Residue replacements in a nanobody modelled against a bacterial cytoplasmic protein

The target is a bacterial cytoplasmic protein, or possibly one domain of it: MTNDPLSPDHGFMLDLVHTRMPFGRYAGRRLIDLPEPYLVWFAGQGFPEGRLGRMLQSVYEIKVNGLEHLLEPLRNVKKE

The starting nanobody, numbered sequentially rather than by antibody convention, is: QVQLQESGGGLVQAGGSLRLSCAASGTILSGELFGWYRQAPGKEREFVAAISPGPLARYADSVKGRFTISRDNAKNTVYLQMNSLKPEDTAVYYCAVLQFKYSSGRLQVYWGQGTQVTVSS

The two are predicted to dock like this:
Amino acid sequence: MTNDPLSPDHGFMLDLVHTRMPFGRYAGRRLIDLPEPYLVWFAGQGFPEGRLGRMLQSVYEIKVNGLEHLLEPLRNVKKE
Amino acid sequence: QVQLQESGGGLVQAGGSLRLSCAASGTILSGELFGWYRQAPGKEREFVAAISPGPLARYADSVKGRFTISRDNAKNTVYLQMNSLKPEDTAVYYCAVLQFKYSSGRLQVYWGQGTQVTVSS
């Protein structure tokens, strides 16, 4: 199996932690800081298509399983 | 598929020390986030510590200064050094990992089966 450091999916966790909501009531807030009820609402409506939707779904699943603290070491890691 | 196996639990007197290990096997890539959670009887599972690849660590306030998380990337193993143990630390300790899974395009969580830590007064 090739371990490709340039694969966009190696950066998914950093993107998850640093991406900000591009629209809606919480535009500008980090996805990981969105309120759980807002994410539950998306789960009922359907997440957006594409990478944003996959990130939102990942945040939702992490929060409802009580695992959001696993991401804390990455909060201050700069995305270059 | 990732498998996690915890070891190092046991019975220890208050003030004692234990070192937990979490060996990861299967398809492991660099960049995974590892952590430890614990669950005492009748309580919800709670966060203990997390570590990044780099490594940067974060701890629950109740264990800060007493517990140290570390990782050996060459062995795909994460450790939890637990010093100054208290009866309140009695719990089943679980290792967890967050991994990006190409098939789903999302993060996947994997849990170990847990190891019992019992701290007697």
């Amino acid at each position: 199996m090739t371990n490709d450091p340039l694969s966009p999916d190696h950066g998914f966790m950093l993107d998850l932690v640093h991406t900000r909501m591009p629209f809606g009531r919480y535009a500008g807030r980090r996805l990981i800081d969105l309120p759980e009820p807002y994410l539950v609402w998306f789960a009922g409506q359907g997440f957006p298509e594409g990478r944003l939707g996959r990130m939102l779904q990942s945040v939702y699943e992490i929060k409802v399983n009580g695992l959001e603290h696993l991401l804390e070491p990455l909060r201050n890691v700069k995305k270059e | 598929q990732v498998q996690l196996q915890e070891s190092g639990g046991g019975l220890v007197q208050a003030g004692g020390s234990l070192r937990l290990s979490c060996a990861a096997s299967g398809t492991i890539l660099s960049g995974e986030l590892f952590g430890w959670y614990r669950q005492a009887p009748g309580k919800e599972r709670e966060f203990v510590a997390a570590i990044s690849p780099g490594p940067l660590a974060r701890y629950a306030d109740s264990v800060k200064g007493r517990f140290t998380i570390s990782r050996d990337n060459a062995k795909n193993t994460v450790y939890l050094q637990m010093n100054s143990l208290k009866p309140e630390d009695t719990a089943v300790y679980y290792c967890a990992v967050l991994q990006f899974k190409y098939s789903s395009g999302r993060l996947q969580v994997y849990w170990g089966q847990g190891t019992q830590v019992t701290v007697s007064s």

Every structure and binding outcome here comes from computation, and none from experiment.

In the first round, the G35L/R58Y variant of the binder is predicted to lose much of its affinity. In the starting design, binder G35 (CDR1) only grazes target L70, while binder R58 (CDR2) rests against target E72 and P73. The variant has no reliable modelled placement. Leucine may crowd a site that suits glycine, or tyrosine may match the acidic E72 less well than arginine, but the effects cannot be separated. The starting design remains the running best.

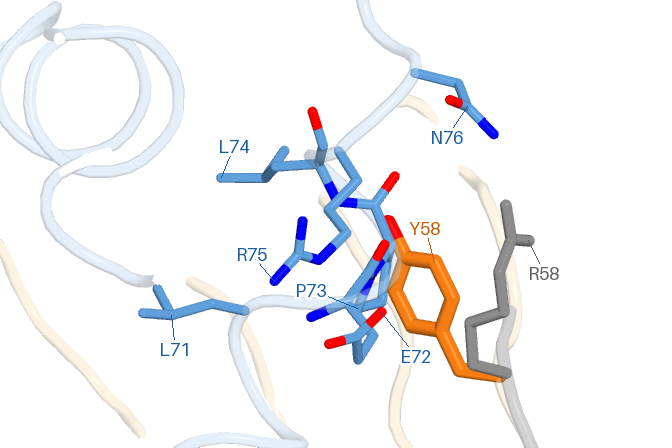
R58Y near target E72 and P73, with the variant laid onto the earlier pose; close-ups show old side chains in gray, new ones in orange and target residues in blue. These views use one predicted model apiece and draw its polar contacts as dashes; the text follows the consensus of the predictions, so the two can differ.

If F34V/A96D were made, binding would probably be compromised. Binder positions 34 (CDR1) and 96 (CDR3) skim target L70 before and after, and D96 also approaches target L67. Among other rearrangements, binder L33 loses target M13 and binder L98 loses target L71. A carboxylate beside leucines may be costly, as may removing the phenyl ring. Neither replacement is kept.

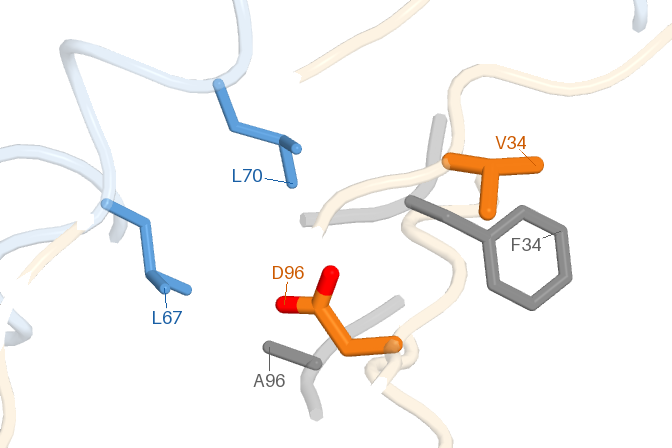
F34V/A96D with target L67 and L70.

If the binder is edited by G105D, it is expected to bind about as strongly. This CDR3 position exchanges a backbone hydrogen bond to target R54 for packing and a salt bridge with the same arginine. The charges are complementary, but the new pairing may only compensate for the lost bond. G105 stays.

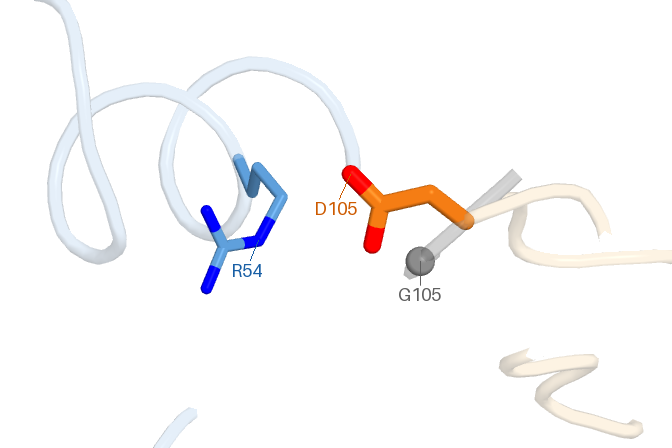
G105D with target R54.

The Y102R variant is predicted to keep roughly the same affinity. Binder Y102 (CDR3) lies against target D9. Arginine retains that contact and adds packing and a backbone hydrogen bond at target S7, while binder R106 loses its hydrogen bond to target Q57. No salt bridge to D9 appears despite the opposite charges, and the replacement is set aside.

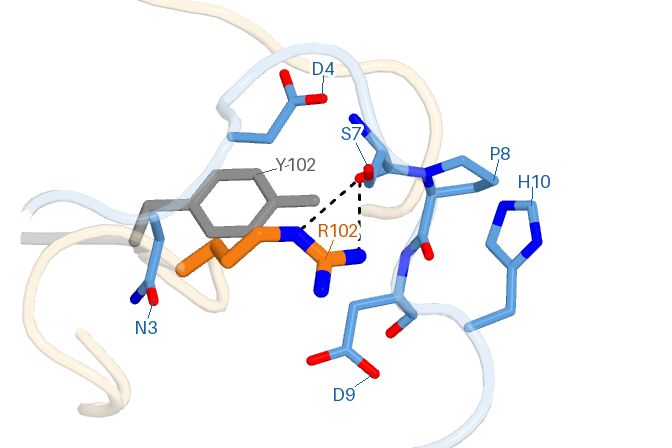
Y102R with target S7, P8 and D9.

If L33W were made, binding would probably be severely compromised. Binder L33 (CDR1) sits against the hydrophobic target residues M13, L71 and L74, whereas the tryptophan variant cannot be positioned with confidence. The indole ring is plausibly too large for this space, and leucine is retained.

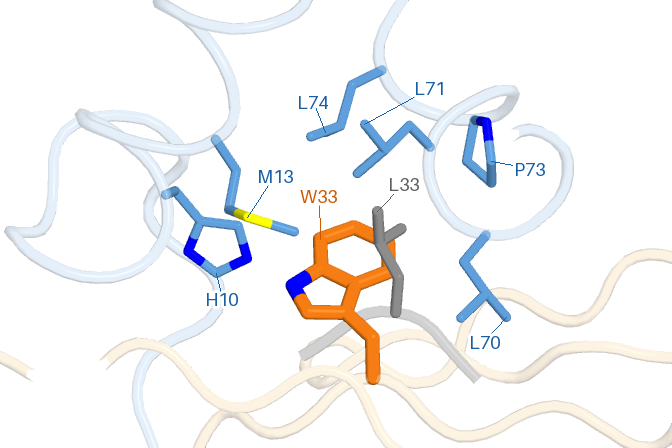
L33W with target M13, L70, L71 and L74.

Edited by L98Y, the binder is expected to bind far less strongly. Binder L98 (CDR3) meets target L70 and L71, and with tyrosine no dependable complex emerges. A rigid ring with a polar hydroxyl may fit poorly against these aliphatic side chains. The running best is unchanged.

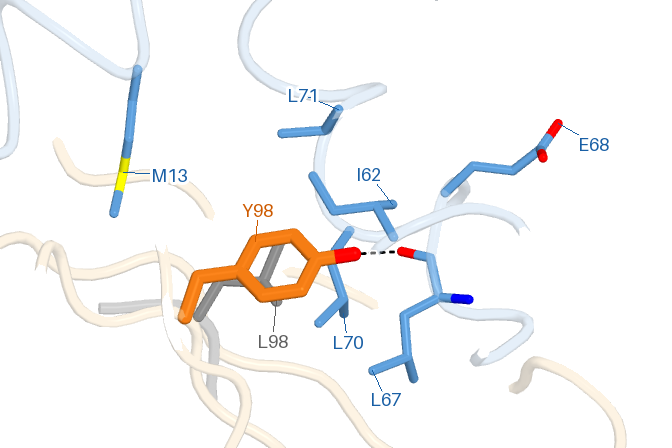
L98Y with target I62, L67, L70 and L71.

The L29D/L33P variant has about the same predicted affinity as the running best. Binder position 29 (CDR1) has no lasting target contact as leucine or aspartate. P33 keeps target M13 and L74 and trades L71 for L70, suggesting that a compact nonpolar residue is tolerated here. Binder S52 and L98 gain packing, while binder G105 and R106 lose hydrogen bonds. The pair is not adopted.

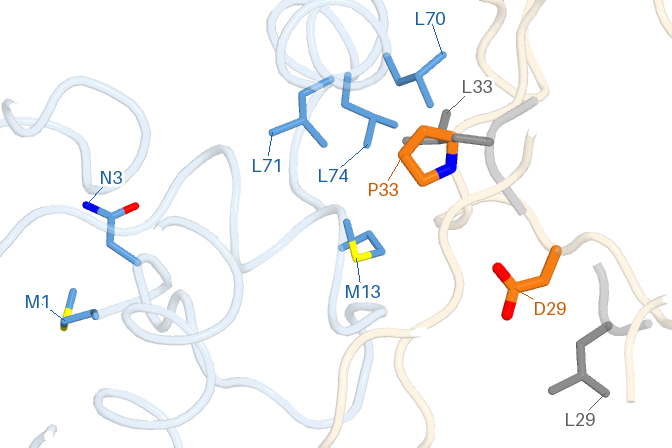
L29D/L33P with target M13, L70, L71 and L74.

If L107V were made, binding would probably be improved. Binder L107 (CDR3) contacts target F12, M13, L16 and S58, with a backbone hydrogen bond to S58. Valine exchanges L16 for I62 and preserves the rest. Binder A96 and L98 now reach target L67, and binder V109 reaches target N65, so the shorter side chain may let the loop settle closer. The gain comes even though binder R106 loses its hydrogen bond to target Q57 and its salt bridge to target E61. This variant becomes the running best.

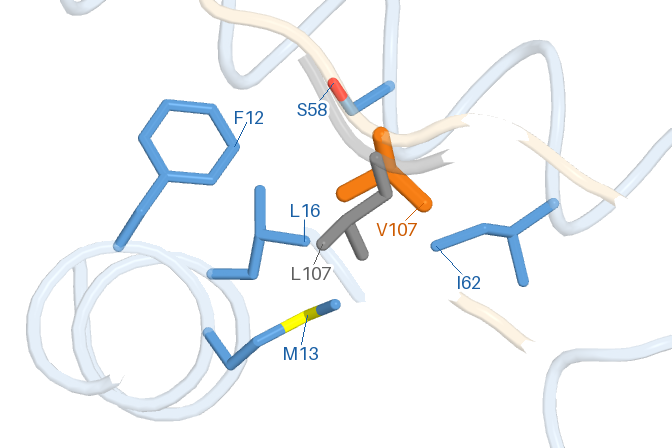
L107V with target F12, M13, L16, S58 and I62.

With L29S added, the binder is expected to bind more strongly. Binder L29 makes no persistent contact, whereas serine forms a hydrogen bond to target D9. A small hydroxyl donor suits this acidic partner, offering a bond that neither leucine nor the earlier aspartate makes. S29 is carried forward with V107.

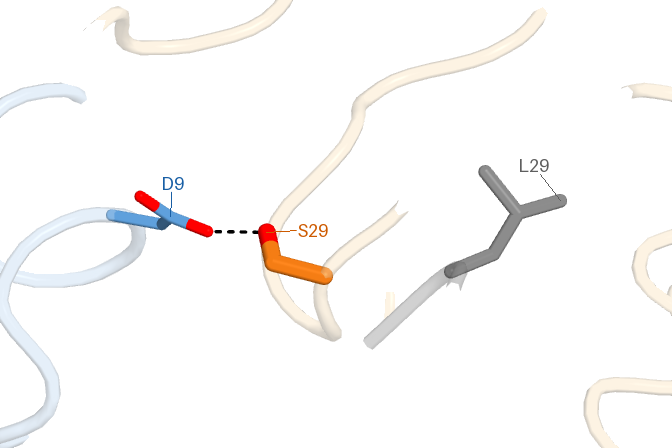
L29S with target D9, with the old binder laid onto the new pose.

The L33I/P53W variant is predicted to gain affinity. Binder I33 holds target M13 and L74 and moves from L71 to L70. In CDR2, binder P53 has no stable contact, but tryptophan spreads across target H10, M13, L14 and L74. Binder S30 also gains hydrogen bonds to target H10, and binder L98 reaches target M13. Covering this largely hydrophobic patch with a broad ring is a plausible benefit, although neither replacement is tested alone. Both join the running best.

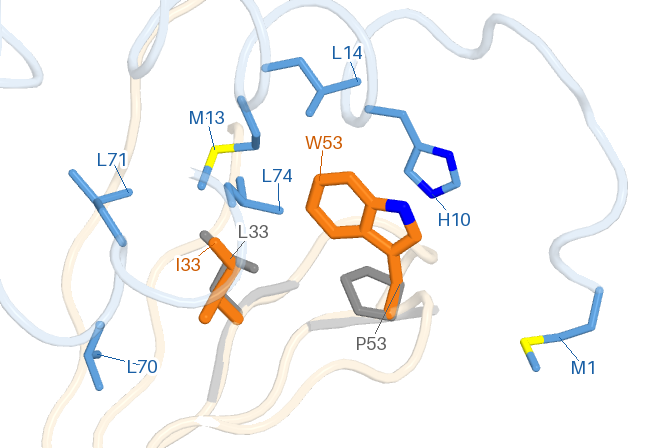
L33I/P53W with target H10, M13, L14, L70 and L74.

If A50V/L98F were made, binding would probably be greatly weakened. Binder A50 (CDR2) fits against target L70 and P73, which valine only brushes. Binder L98 by now touches target M13, I62, L67, L70 and L71, and phenylalanine keeps just L67 and L70. The binder shifts, and its S29 and S30 lose hydrogen bonds to target D9 and H10. Crowding at position 98 would agree with the L98Y result, but V50 may also contribute. Both are discarded.

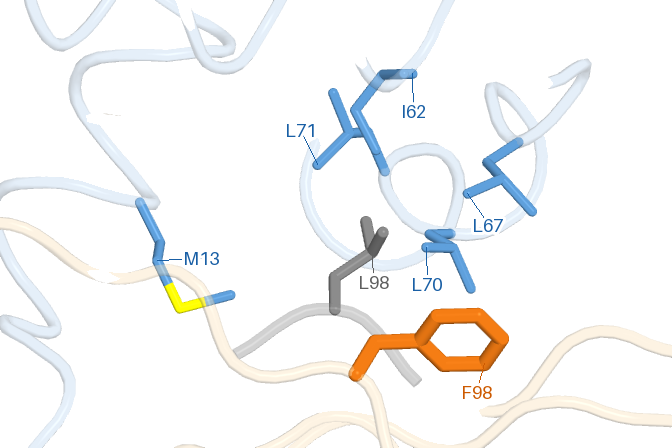
L98F with target M13, I62, L67, L70 and L71.

If the binder is edited by F100Y/R106I, its modelled binding stays about as strong. In CDR3, Y100 retains the contacts of F100 with target D9 and F12 but loses P8. Binder I106 lies against target R54 and Q57, as arginine does. With the E61 salt bridge already gone, position 106 appears to supply packing that needs no charge. The running best stands.

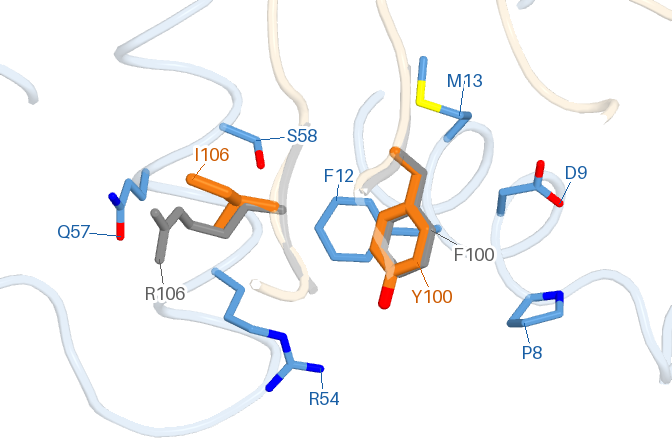
F100Y/R106I with target P8, D9, F12, R54 and Q57.

The A50W variant is predicted to suffer a large loss of affinity. Binder W50 keeps alanine's contacts with target L70 and P73, and adds L74 and a hydrogen bond to the L70 backbone. However, binder S29 and S30 lose their hydrogen bonds to target D9 and H10. The bulky ring may push CDR1 away from the target, outweighing its local gains. A50 is kept.

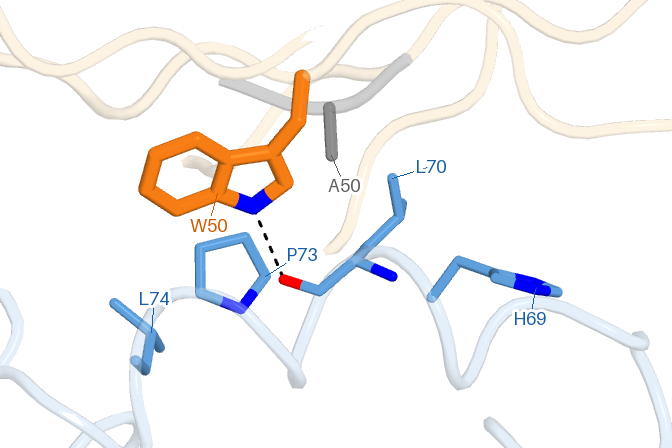
A50W with target L70, P73 and L74.

If G35N/V109L were made, binding would probably be heavily compromised. Binder N35 presses against target L70, which glycine hardly reaches. In CDR3, binder V109 contacts target N65 and L67, whereas leucine only skims L67 and L70. The binder moves, losing hydrogen bonds from its S29 and G31 to target D9 and from its framework Y37 to the target G66 backbone. Added bulk at either site could be responsible, and neither replacement is retained.

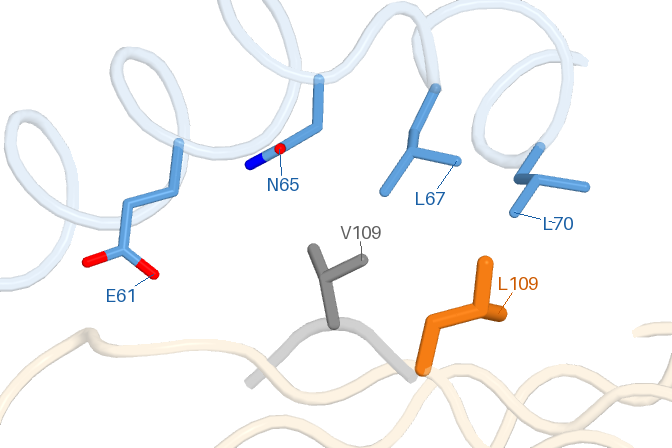
V109L with target N65, L67 and L70.

Edited by F100Y alone, the binder is expected to bind about as strongly. Both rings at binder position 100 lie against target P8, D9 and F12, and the hydroxyl adds no hydrogen bond. The shared aromatic ring seems to be what this surface uses. F100 stays.

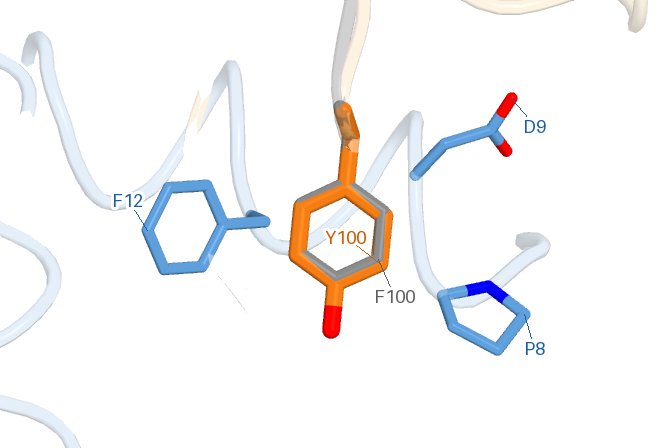
F100Y with target P8, D9 and F12.

The I33W variant is predicted to lose much of its affinity. Binder I33 nestles against target M13, L70 and L74, while tryptophan again leaves the placement of the binder uncertain. The same result in a different background supports a size limit at this position, and I33 remains.

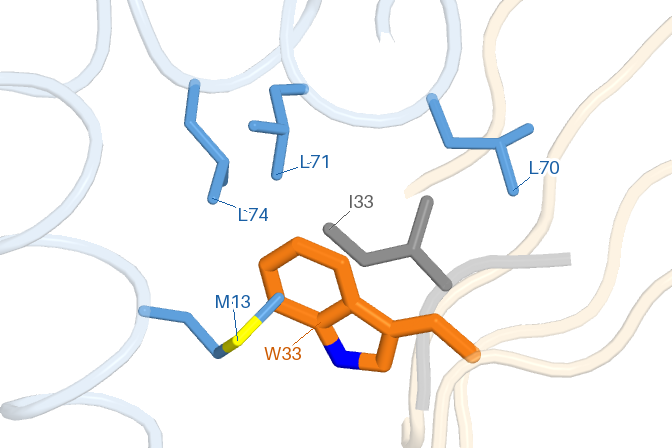
I33W with target M13, L70, L71 and L74.

The overall best design carries L29S/L33I/P53W/L107V. It has a confidently modelled interface and is predicted to bind far better than the starting design. Its sequence is: QVQLQESGGGLVQAGGSLRLSCAASGTISSGEIFGWYRQAPGKEREFVAAISWGPLARYADSVKGRFTISRDNAKNTVYLQMNSLKPEDTAVYYCAVLQFKYSSGRVQVYWGQGTQVTVSS

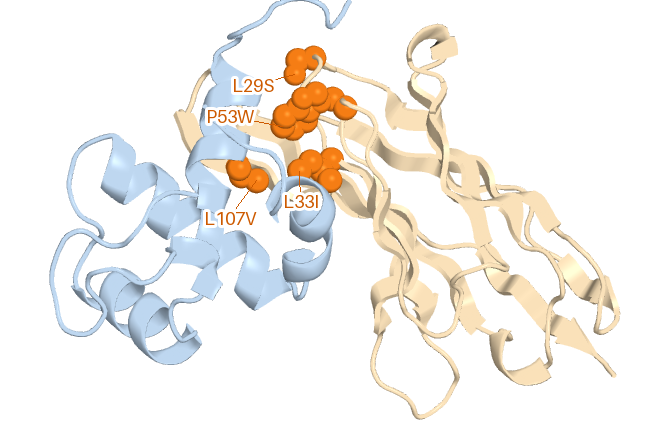
The final complex, with the target in pale blue, the binder in pale orange and side chains that differ from the start as orange spheres.

For this target, the predictions favor closely fitting nonpolar side chains over the helical surface formed by F12, M13, I62, L67, L70, L71 and L74. On the binder, this means a compact residue such as isoleucine at 33, alanine at 50, leucine at 98 and valine at 107, supported by framework Y37, F47 and W111. The best design places tryptophan at binder 53, over target H10, M13, L14 and L74. The polar edge at target D9 and H10 favors hydrogen bonding from serine at binder 29, together with binder S30, G31 and Y102.

Binder position 100 accepts either phenylalanine or tyrosine, and the charge changes tried at 102, 105 and 106 bring no predicted advantage. The predictions disfavor tryptophan at binder 33 or 50 and aromatic rings at 98. Enlarging 35 or 109, placing an acid at 96, and replacing F34 or R58 also warrant caution, though that evidence comes only from paired replacements. Extra contacts are favored where they fill open surface and leave the CDR1 hydrogen bonds intact.